The target was bacterial ribosome-binding factor A.

Target sequence: MGMTQAEALAERLKQEAKRLYAPVLIRVSLEAYPNDDGADIYIYAPKKFSDMLLSKLKIAREQFLKTAKVDKDKLRIFMEDAENMSPELKERLMAEQPKE

Starting antibody Fv (chains numbered sequentially; heavy residues prefixed H:, light L:, target unprefixed): VH: QVQLVQSGAEVKKPGSSVKVSCKASGGTFSDSLFSWVRQAPGQGLEWMGWIIPIFGTTNYAQKFQGRVIITADESSNTAYMELNSLKSEDTAVYYCAKGYYNPRYNKYPPDLPPLDIWGQGTMVTVSS VL: DIVLTQTPLSLPVSLGDQASISCRSSQSLSGYNSAGLPHWYLQKPGQSPKLLIYKISRRASGVPDRFSGSGSGTDFTLKISRVEAEDLGVYFCSQVNLNGQFTFGAGTKLELK

Folding the sequences together gives this model.
Amino acid sequence: MGMTQAEALAERLKQEAKRLYAPVLIRVSLEAYPNDDGADIYIYAPKKFSDMLLSKLKIAREQFLKTAKVDKDKLRIFMEDAENMSPELKERLMAEQPKE
Amino acid sequence: QVQLVQSGAEVKKPGSSVKVSCKASGGTFSDSLFSWVRQAPGQGLEWMGWIIPIFGTTNYAQKFQGRVIITADESSNTAYMELNSLKSEDTAVYYCAKGYYNPRYNKYPPDLPPLDIWGQGTMVTVSS
Amino acid sequence: DIVLTQTPLSLPVSLGDQASISCRSSQSLSGYNSAGLPHWYLQKPGQSPKLLIYKISRRASGVPDRFSGSGSGTDFTLKISRVEAEDLGVYFCSQVNLNGQFTFGAGTKLELK
């Protein structure tokens, strides 16, 4: 079984975030409801990079949604300050990140 | 159509226990998180705990820890909530509610589902 | 523990009014000590609660588009563009925290003037 459209779009945006700021940590939340195909992407980065990173990711998101011809609600971005992460979440996300 | 049908109203004495049932129909029991929420007369909603039947895992609100037991019986598609050592302040309507749960998508606790299907409620009155 | 504070507790309206209900959380719902995105429920008199909006702004099945949700961080809003009689009742916001604990706000009663 291949990726859903939401998973594919989320993966593309995740790769773009890592390209822009390699140490970024990312949490992806996919919709489980049968008729809702969406993704919420939580981007954890230092606050000093947040505005630039969010601005560029919004541009990439718009391009991905336009190319896929899907609703803007399908892919949502949440920018979070990495310094405010709980140690438990940070450890979990670091363990889940693929190695370069 | 998913429906949750709860057991009938109960009148209990202080110090006793109550066990409310919640039978699910029209869907898969294993694709669910079942939550128990109570509402005292004229009051708001108070979460008590949940169970994820496919793993048998439970989570209880601190207020009820040690007094509440939530179980599930997959063979009968029924969830149960037992509240022990009843007091008059436990007089309330007890709701079961469920959300669609898929461990592939609900990976982290903050991603647990909203409660989109609710039972009709069970009135439990605790009086001497 | 995350506290959800709803304002106002009572919101008197006339039919056709625009209505706005606030839910403020004691911690960010998508940041440090990450907690789940908030949901909105409506409980009409004598009925069980029903899901209206989940994860800030996603409408549940069958919910009309006059309902909308918005917000970020600690501040979230439910709006009704034109109140109808069927919209009267108590609105609750809710969330799930990092430890899987659910919480509800105290409720906002939408009622006729």
């Amino acid at each position: 079984m291949g990726m859903t459209q939401a998973e594919a779009l989320a993966e593309r945006l995740k790769q773009e975030a890592k390209r822009l700021y390699a140490p970024v940590l990312i949490r992806v939340s996919l919709e489980a409801y049968p008729n809702d195909d969406g993704a919420d992407i939580y981007i954890y980065a230092p606050k000093k990079f947040s505005d630039m990173l969010l601005s560029k990711l919004k541009i990439a998101r718009e391009q991905f949604l336009k190319t896929a011809k899907v609703d803007k609600d399908k892919l949502r971005i949440f920018m979070e300050d990495a310094e405010n992460m709980s140690p438990e979440l940070k450890e979990r996300l670091m363990a889940e990140q693929p190695k370069e | 159509q998913v429906q949750l049908v709860q057991s009938g109203a109960e009148v209990k004495k202080p110090g006793s226990s109550v066990k409310v049932s919640c039978k699910a129909s029209g869907g898969t029991f294993s694709d669910s998180l079942f939550s128990w929420v109570r509402q005292a007369p004229g009051q708001g909603l108070e979460w008590m705990g949940w169970i994820i039947p496919i793993f048998g895992t439970t989570n209880y609100a601190q207020k009820f820890q040690g007094r509440v037991i939530i179980t599930a019986d997959e063979s009968s598609n029924t969830a149960y909530m037992e509240l022990n050592s009843l007091k008059s302040e436990d007089t309330a309507v007890y709701y079961c509610a469920k959300g669609y749960y898929n461990p592939r998508y609900n990976k982290y606790p903050p991603d647990l589902p909203p409660l989109d299907i609710w039972g009709q409620g069970t009135m439990v009155t605790v009086s001497s | 523990d995350i506290v959800l504070t709803q304002t106002p507790l009572s919101l008197p309206v006339s039919l056709g009014d625009q209505a706005s209900i606030s839910c403020r959380s004691s911690q960010s719902l998508s940041g440090y000590n990450s907690a789940g995105l908030p949901h909105w429920y409506l409980q009409k008199p004598g009925q069980s609660p029903k899901l209206l909006i989940y994860k800030i702004s996603r409408r549940a099945s069958g919910v009309p588009d006059r309902f909308s949700g918005s917000g970020s961080g600690t501040d979230f809003t439910l709006k009704i563009s034109r109140v109808e009689a069927e919209d009267l009742g108590v609105y609750f916001c809710s969330q799930v925290n990092l430890n899987g604990q659910f919480t509800f706000g105290a409720g906002t009663k939408l009622e006729l003037k």

All structures and binding effects were predictions rather than measurements.

## Variant 1: L:Ile56

L:Ile56, which lay against Phe78 from CDR-L2, was mutated to Leu. Introducing this mutation gave no shift in predicted binding. Leucine only grazed the ring, so a close fit here seemed dispensable. The starting Fv remained the working design.

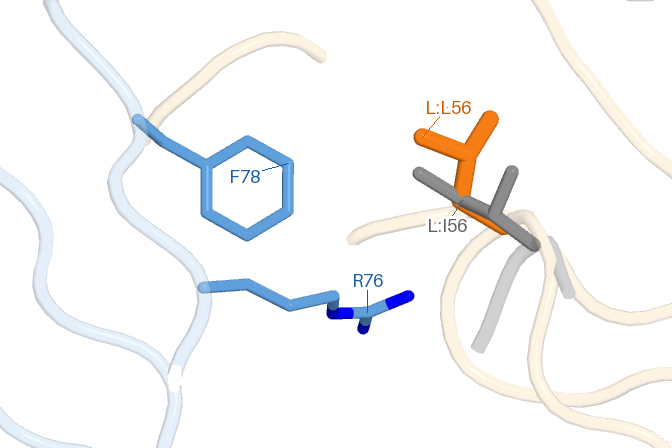
L:Ile56 (gray) to Leu (orange), with target Arg76 and Phe78 in blue. These views use one predicted model apiece and draw its polar contacts as dashes; the text follows the consensus of the predictions, so the two can differ.

## Variant 2: L:Tyr32 and L:Leu98

L:Tyr32 to Asn in CDR-L1 was paired with L:Leu98 to Phe in CDR-L3. The tyrosine had rested on Asn84, while the leucine brushed Ser86. So edited, the binder was predicted to bind just as strongly, and neither mutation was kept. L:Asn32 hardly reached Asn84, but L:Phe98 met Glu88 and Leu89, possibly offsetting that loss.

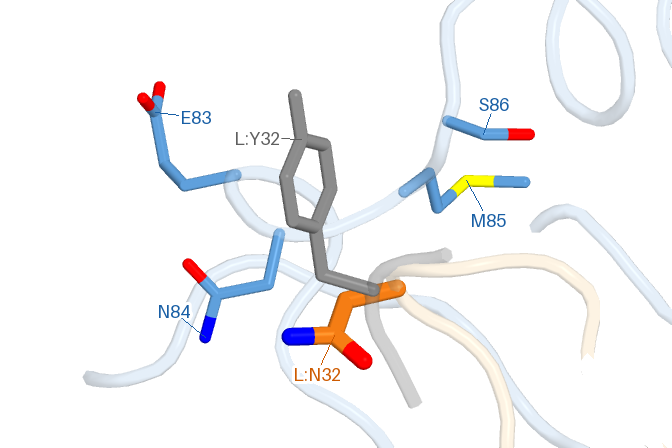
L:Tyr32 to Asn, near target Asn84 and Ser86.

## Variant 3: L:Tyr54

Framework residue L:Tyr54, which contacted Tyr33 and hydrogen-bonded to Asp36, was mutated to Phe. This variant was no different from the working design in computed binding and was set aside. The ring still met Tyr33, suggesting that the lost hydroxyl bond contributed little.

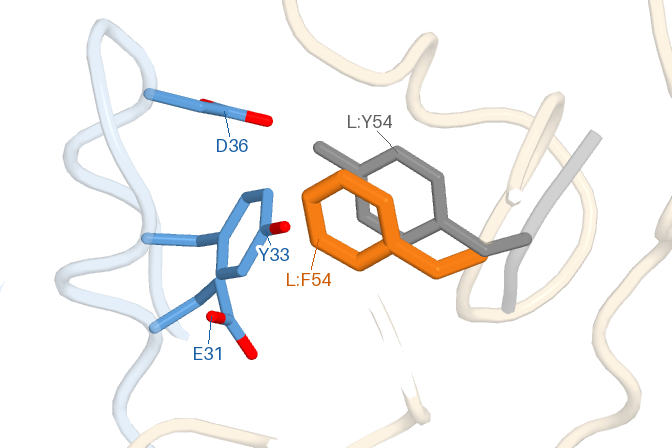
L:Tyr54 to Phe, with target Glu31, Tyr33 and Asp36.

## Variant 4: H:Asp111

H:Asp111 to Tyr replaced a CDR-H3 carboxylate that formed a salt bridge with Arg27 and a hydrogen bond with Ser29. The predicted effect was unfavorable for binding, so aspartate stayed. Tyrosine only skimmed both partners, and H:Tyr108 lost its bond to Glu96. A compact acid probably suited this basic spot better than a bulky neutral ring.

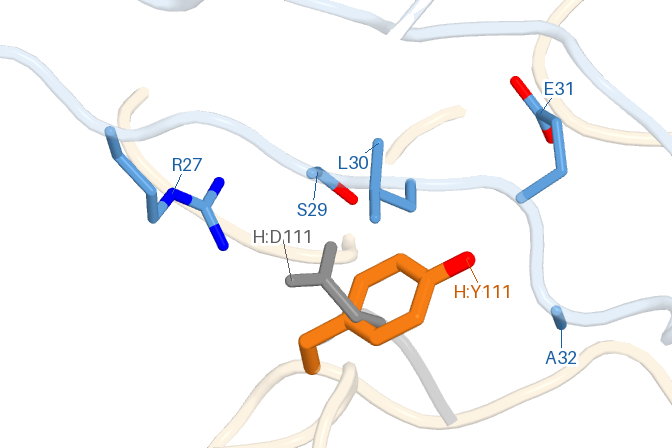
H:Asp111 to Tyr, beside target Arg27 and Ser29.

## Variant 5: H:Pro110

H:Pro110 in CDR-H3, in marginal contact with Arg27, was mutated to Met. The bottom line was improved predicted binding, and the mutation entered the working design. Methionine settled against Arg27 and Leu89. Its longer, flexible side chain likely added nonpolar packing between a target strand and helix.

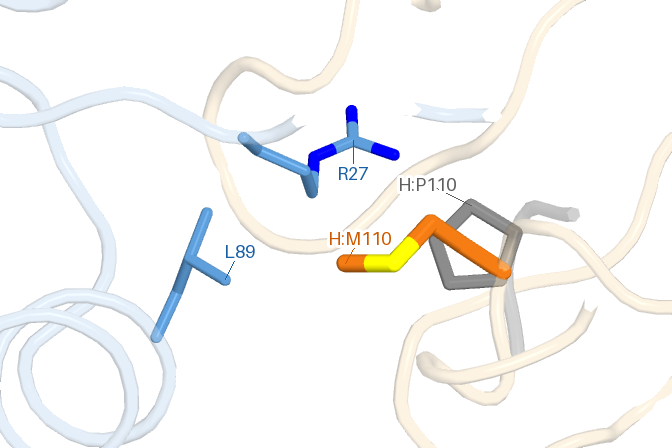
H:Pro110 to Met, with target Arg27 and Leu89.

## Variant 6: H:Tyr105 and L:Leu29

H:Tyr105 to Arg in CDR-H3 accompanied L:Leu29 to His in CDR-L1. The tyrosine had leaned on Leu30 and Ala32; the leucine had no lasting target contact. Introducing both gave an improvement in modelled binding, and both were carried forward. H:Arg105 retained Leu30 and hydrogen-bonded to the Glu31 backbone, while L:His29 grazed Asn84. Elsewhere, L:Tyr54 gained a bond to Glu31 and L:Lys55 lost one to Ser29. The bonds around Glu31 may have helped, but neither mutation was tested alone.

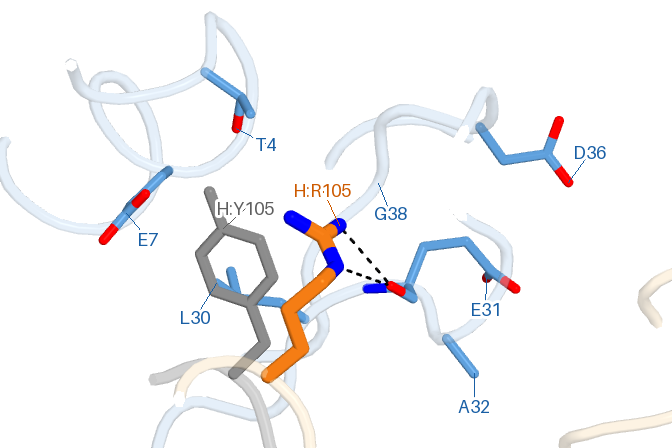
H:Tyr105 to Arg, near target Glu7, Leu30, Glu31 and Ala32.

## Variant 7: H:Arg105 and L:Leu98

The reversion H:Arg105 to Tyr was combined with L:Leu98 to Ser. Arginine had engaged Leu30 and the Glu31 backbone, and leucine had just reached Ser86. With these mutations, the binder was expected to bind equally strongly; the working design stood. Tyrosine spread over Leu30, Glu31 and Ala32, while serine held no stable contact. Packing may have substituted for hydrogen bonding, which cautioned against crediting the earlier gain to arginine alone.

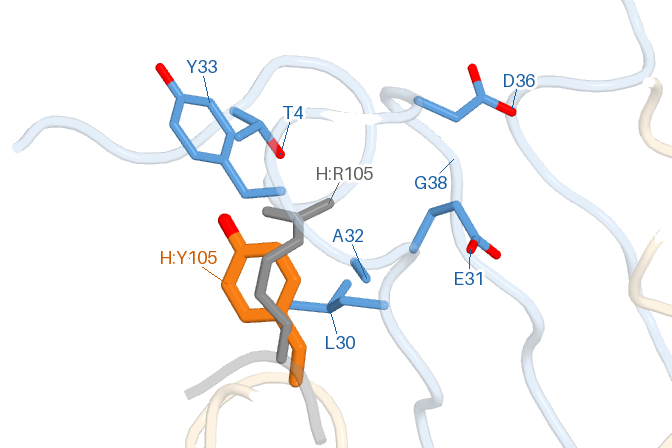
H:Arg105 to Tyr, with target Leu30, Glu31 and Ala32.

## Variant 8: H:Asp111 and L:Asn33

H:Asp111 to Tyr came with L:Asn33 to Ser in CDR-L1. Aspartate had paired with Arg27 and touched Ser29; asparagine had rested on Asn84. This variant was a far weaker predicted binder than the working design and was dropped. Tyrosine contacted both partners and hydrogen-bonded to Arg27, but the salt bridge was gone. L:Ser33 let go of Asn84, and L:Leu37 of Phe78. Losing the charge pair probably hurt again, though the light-chain mutation could have contributed.

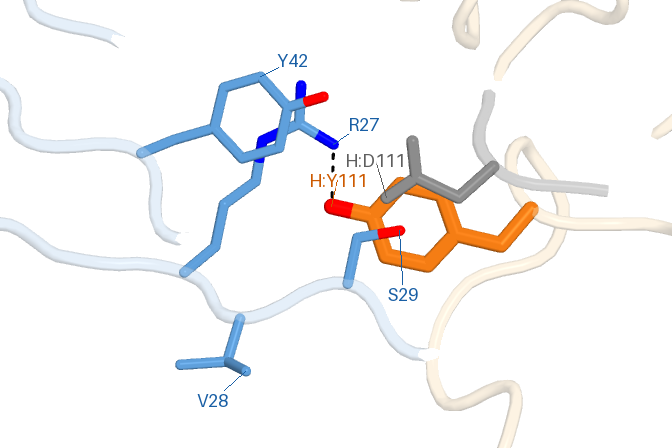
H:Asp111 to Tyr, with target Arg27, Ser29 and Tyr42.

## Variant 9: H:Lys107

H:Lys107 in CDR-H3, whose backbone hydrogen-bonded to Arg92, was mutated to Arg. The computed effect was neutral for binding, and lysine stayed. The bond persisted, as was reasonable for a main-chain interaction.

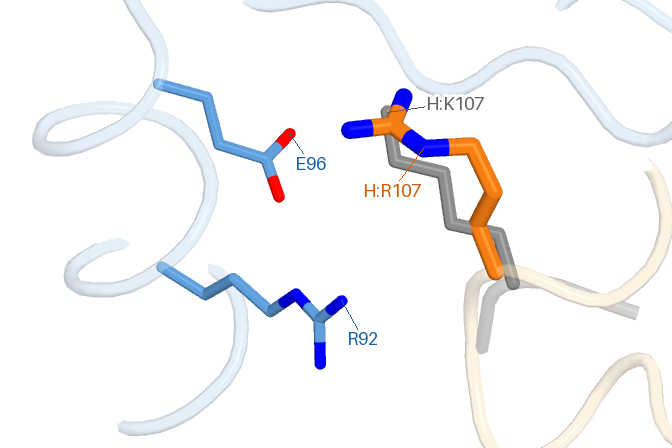
H:Lys107 to Arg, near target Arg92 and Glu96.

## Variant 10: L:His29 and L:Ala35

L:His29 to Phe and L:Ala35 to Tyr changed CDR-L1 residues that brushed Asn84 and Arg27, respectively. On balance, predicted binding was unaffected, and neither was adopted. Phenylalanine found no consistent partner, tyrosine still only brushed Arg27, and L:Asn33 slipped off Asn84. The larger rings apparently found little surface to cover.

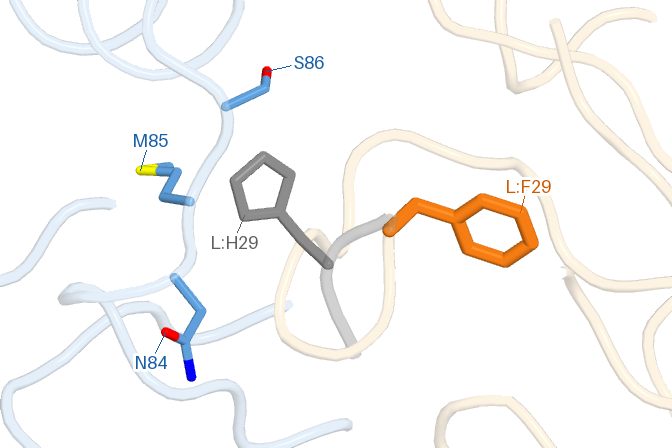
L:His29 to Phe, with target Asn84, Met85 and Ser86.

## Variant 11: H:Arg104 and H:Tyr108

H:Arg104 to Lys and H:Tyr108 to Gln both fell in CDR-H3. Arginine had grazed Glu7; tyrosine had nestled among Arg27, Arg92, Leu93 and Glu96, hydrogen-bonding to the last. Introducing the pair gave no shift in computed binding, so it was not retained. Lysine made no sustained contact, while glutamine kept Arg27 and bonded to Arg92 and Glu96. These bonds, with new L:Leu98 contacts to Leu89 and Arg92, may have compensated for the missing ring.

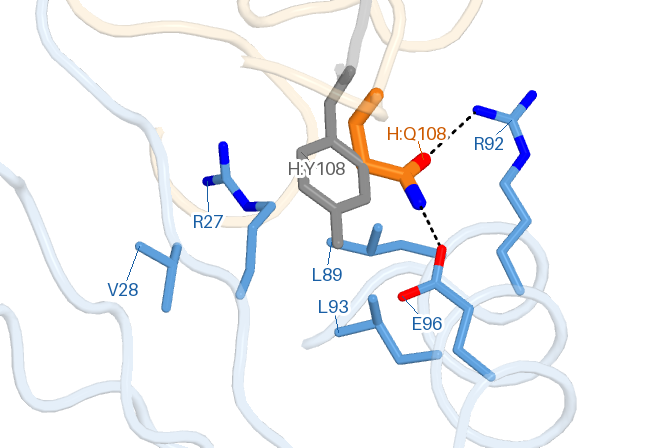
H:Tyr108 to Gln, among target Arg27, Arg92, Leu93 and Glu96.

## Variant 12: H:Asp116

H:Asp116, which sat against Tyr33 from CDR-H3, was mutated to Arg. Edited this way, the binder was predicted to bind far less strongly, and the mutation was discarded. Arginine left Tyr33 and scarcely reached Pro34. The pose shifted: H:Tyr100 lost Ala32 and Pro34, and H:Arg105 traded its Glu31 backbone bond for contacts including a salt bridge to Asp36. The long cation seemingly disturbed the fit around this target loop.

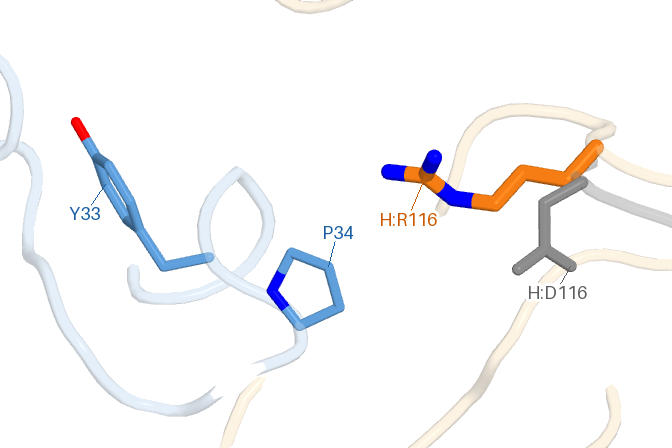
H:Asp116 to Arg, with target Tyr33 and Pro34.

## Variant 13: L:Tyr32

L:Tyr32, by now without a persistent target contact, was mutated to Val. The variant matched the working design in predicted binding and was not kept. Valine only skimmed Asn84, consistent with a peripheral position.

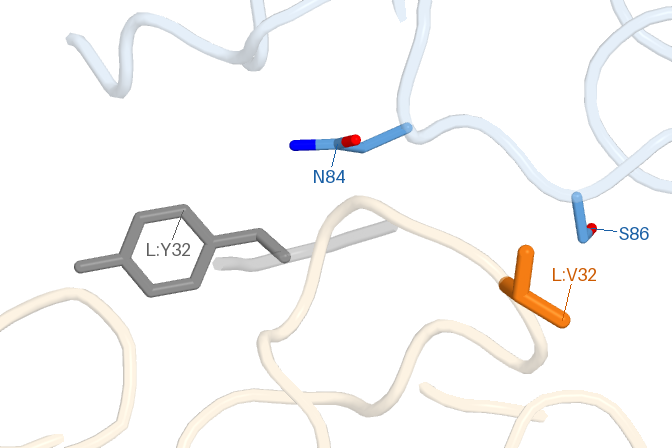
L:Tyr32 to Val near target Asn84 and Ser86, with the old binder overlaid on the new pose.

## Variant 14: H:Asp116 and L:Gly31

H:Asp116 to Trp was combined with L:Gly31 to Asn in CDR-L1. Aspartate had contacted Tyr33, while glycine had no regular partner. The predicted effect was strongly favorable for binding, and both joined the working design. Tryptophan lay against Tyr33, and asparagine lightly touched Asn84 and Ser86. H:Arg104 gained a hydrogen bond to the Met1 backbone, H:Asp111 regained one to Ser29, and H:Arg105 closed onto Glu31. Aromatic packing plausibly seated CDR-H3 better, although the mutations' contributions were not separated.

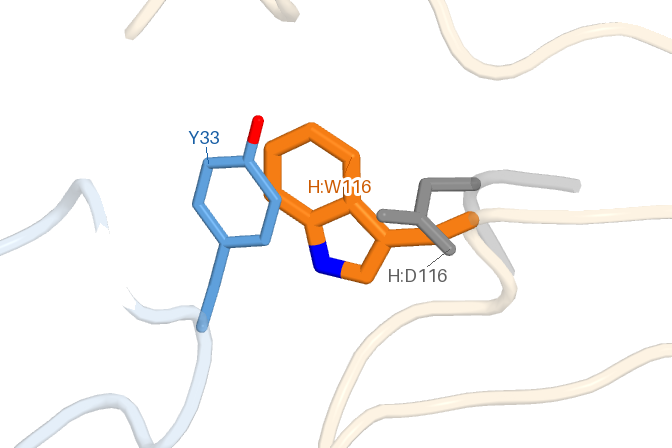
H:Asp116 to Trp, beside target Tyr33.

## Variant 15: H:Arg105 and L:Leu37

H:Arg105 to Gly accompanied L:Leu37 to Phe in CDR-L1. Arginine had formed a salt bridge with Glu7 and engaged Leu30 and Glu31; leucine had rested on Tyr42 and Phe78. The bottom line was much poorer predicted binding, and both were rejected. Phenylalanine kept the same partners, but glycine offered only a backbone bond to Leu30, and the neighboring bonds to Met1 and Ser29 vanished. A stripped, looser CDR-H3 was the likelier cause, though crowding by phenylalanine could not be excluded.

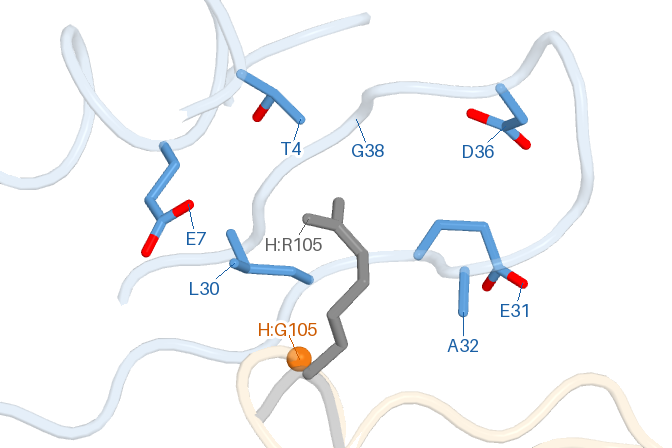
H:Arg105 to Gly, with target Glu7, Leu30 and Glu31.

## Variant 16: H:Trp116 and L:Arg58

H:Trp116 to Val was paired with L:Arg58 to Gln in CDR-L2. Tryptophan had met Tyr33; arginine had formed a salt bridge with Asp40 and bonded to the Asp73 backbone, close to the like-charged Arg76. Introducing both gave a decline in predicted binding, so neither was kept. Valine still touched Tyr33, while glutamine bonded to Lys74 instead. CDR-H3 lost its Ala32 packing, Glu7 salt bridge and Ser29 hydrogen bond. The smaller side chain, the lost charge or both could have been responsible.

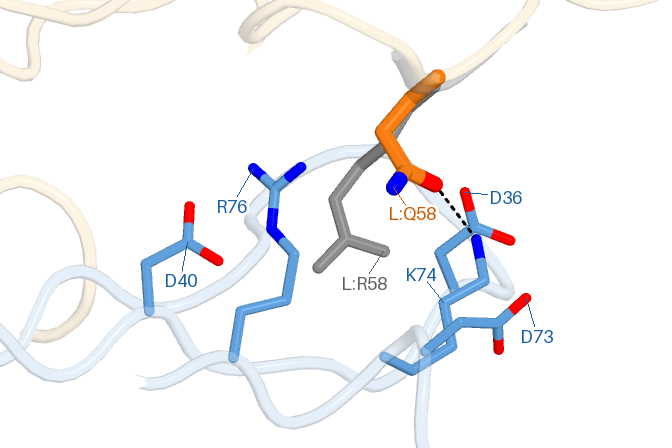
L:Arg58 to Gln, with target Asp40, Asp73, Lys74 and Arg76.

## Final design

Variant 14 was the best overall, with far better predicted binding than the start. It carried H:Tyr105 to Arg, H:Pro110 to Met, H:Asp116 to Trp, L:Leu29 to His and L:Gly31 to Asn.

Final sequence: VH: QVQLVQSGAEVKKPGSSVKVSCKASGGTFSDSLFSWVRQAPGQGLEWMGWIIPIFGTTNYAQKFQGRVIITADESSNTAYMELNSLKSEDTAVYYCAKGYYNPRRNKYPMDLPPLWIWGQGTMVTVSS VL: DIVLTQTPLSLPVSLGDQASISCRSSQSHSNYNSAGLPHWYLQKPGQSPKLLIYKISRRASGVPDRFSGSGSGTDFTLKISRVEAEDLGVYFCSQVNLNGQFTFGAGTKLELK

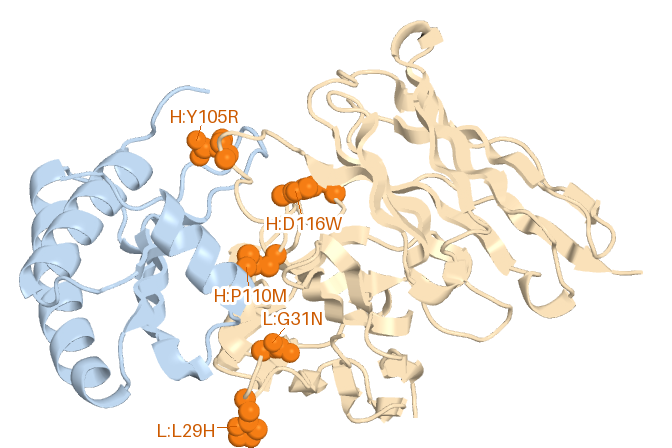
The final complex, with the target pale blue, the binder pale orange and mutated side chains as orange spheres.

The predictions favored an interface built around CDR-H3: a compact acid at H:111 for Arg27 and Ser29, and a flexible nonpolar chain at H:110 reaching Leu89. Paired mutations pointed less firmly to a large aromatic at H:116 against Tyr33 and a substantial side chain, arginine or tyrosine, at H:105 beside Leu30.

In the favored model, L:Leu37 covered Tyr42 and Phe78, while basic L:Lys55 and L:Arg58 met the acidic patch of Glu31 and Asp40. Conservative swaps at L:54, L:56 and H:107 made little difference. The predictions argued against tyrosine at H:111 and arginine at H:116 and, more tentatively, against glycine at H:105 or shrinking H:116 while neutralizing L:58.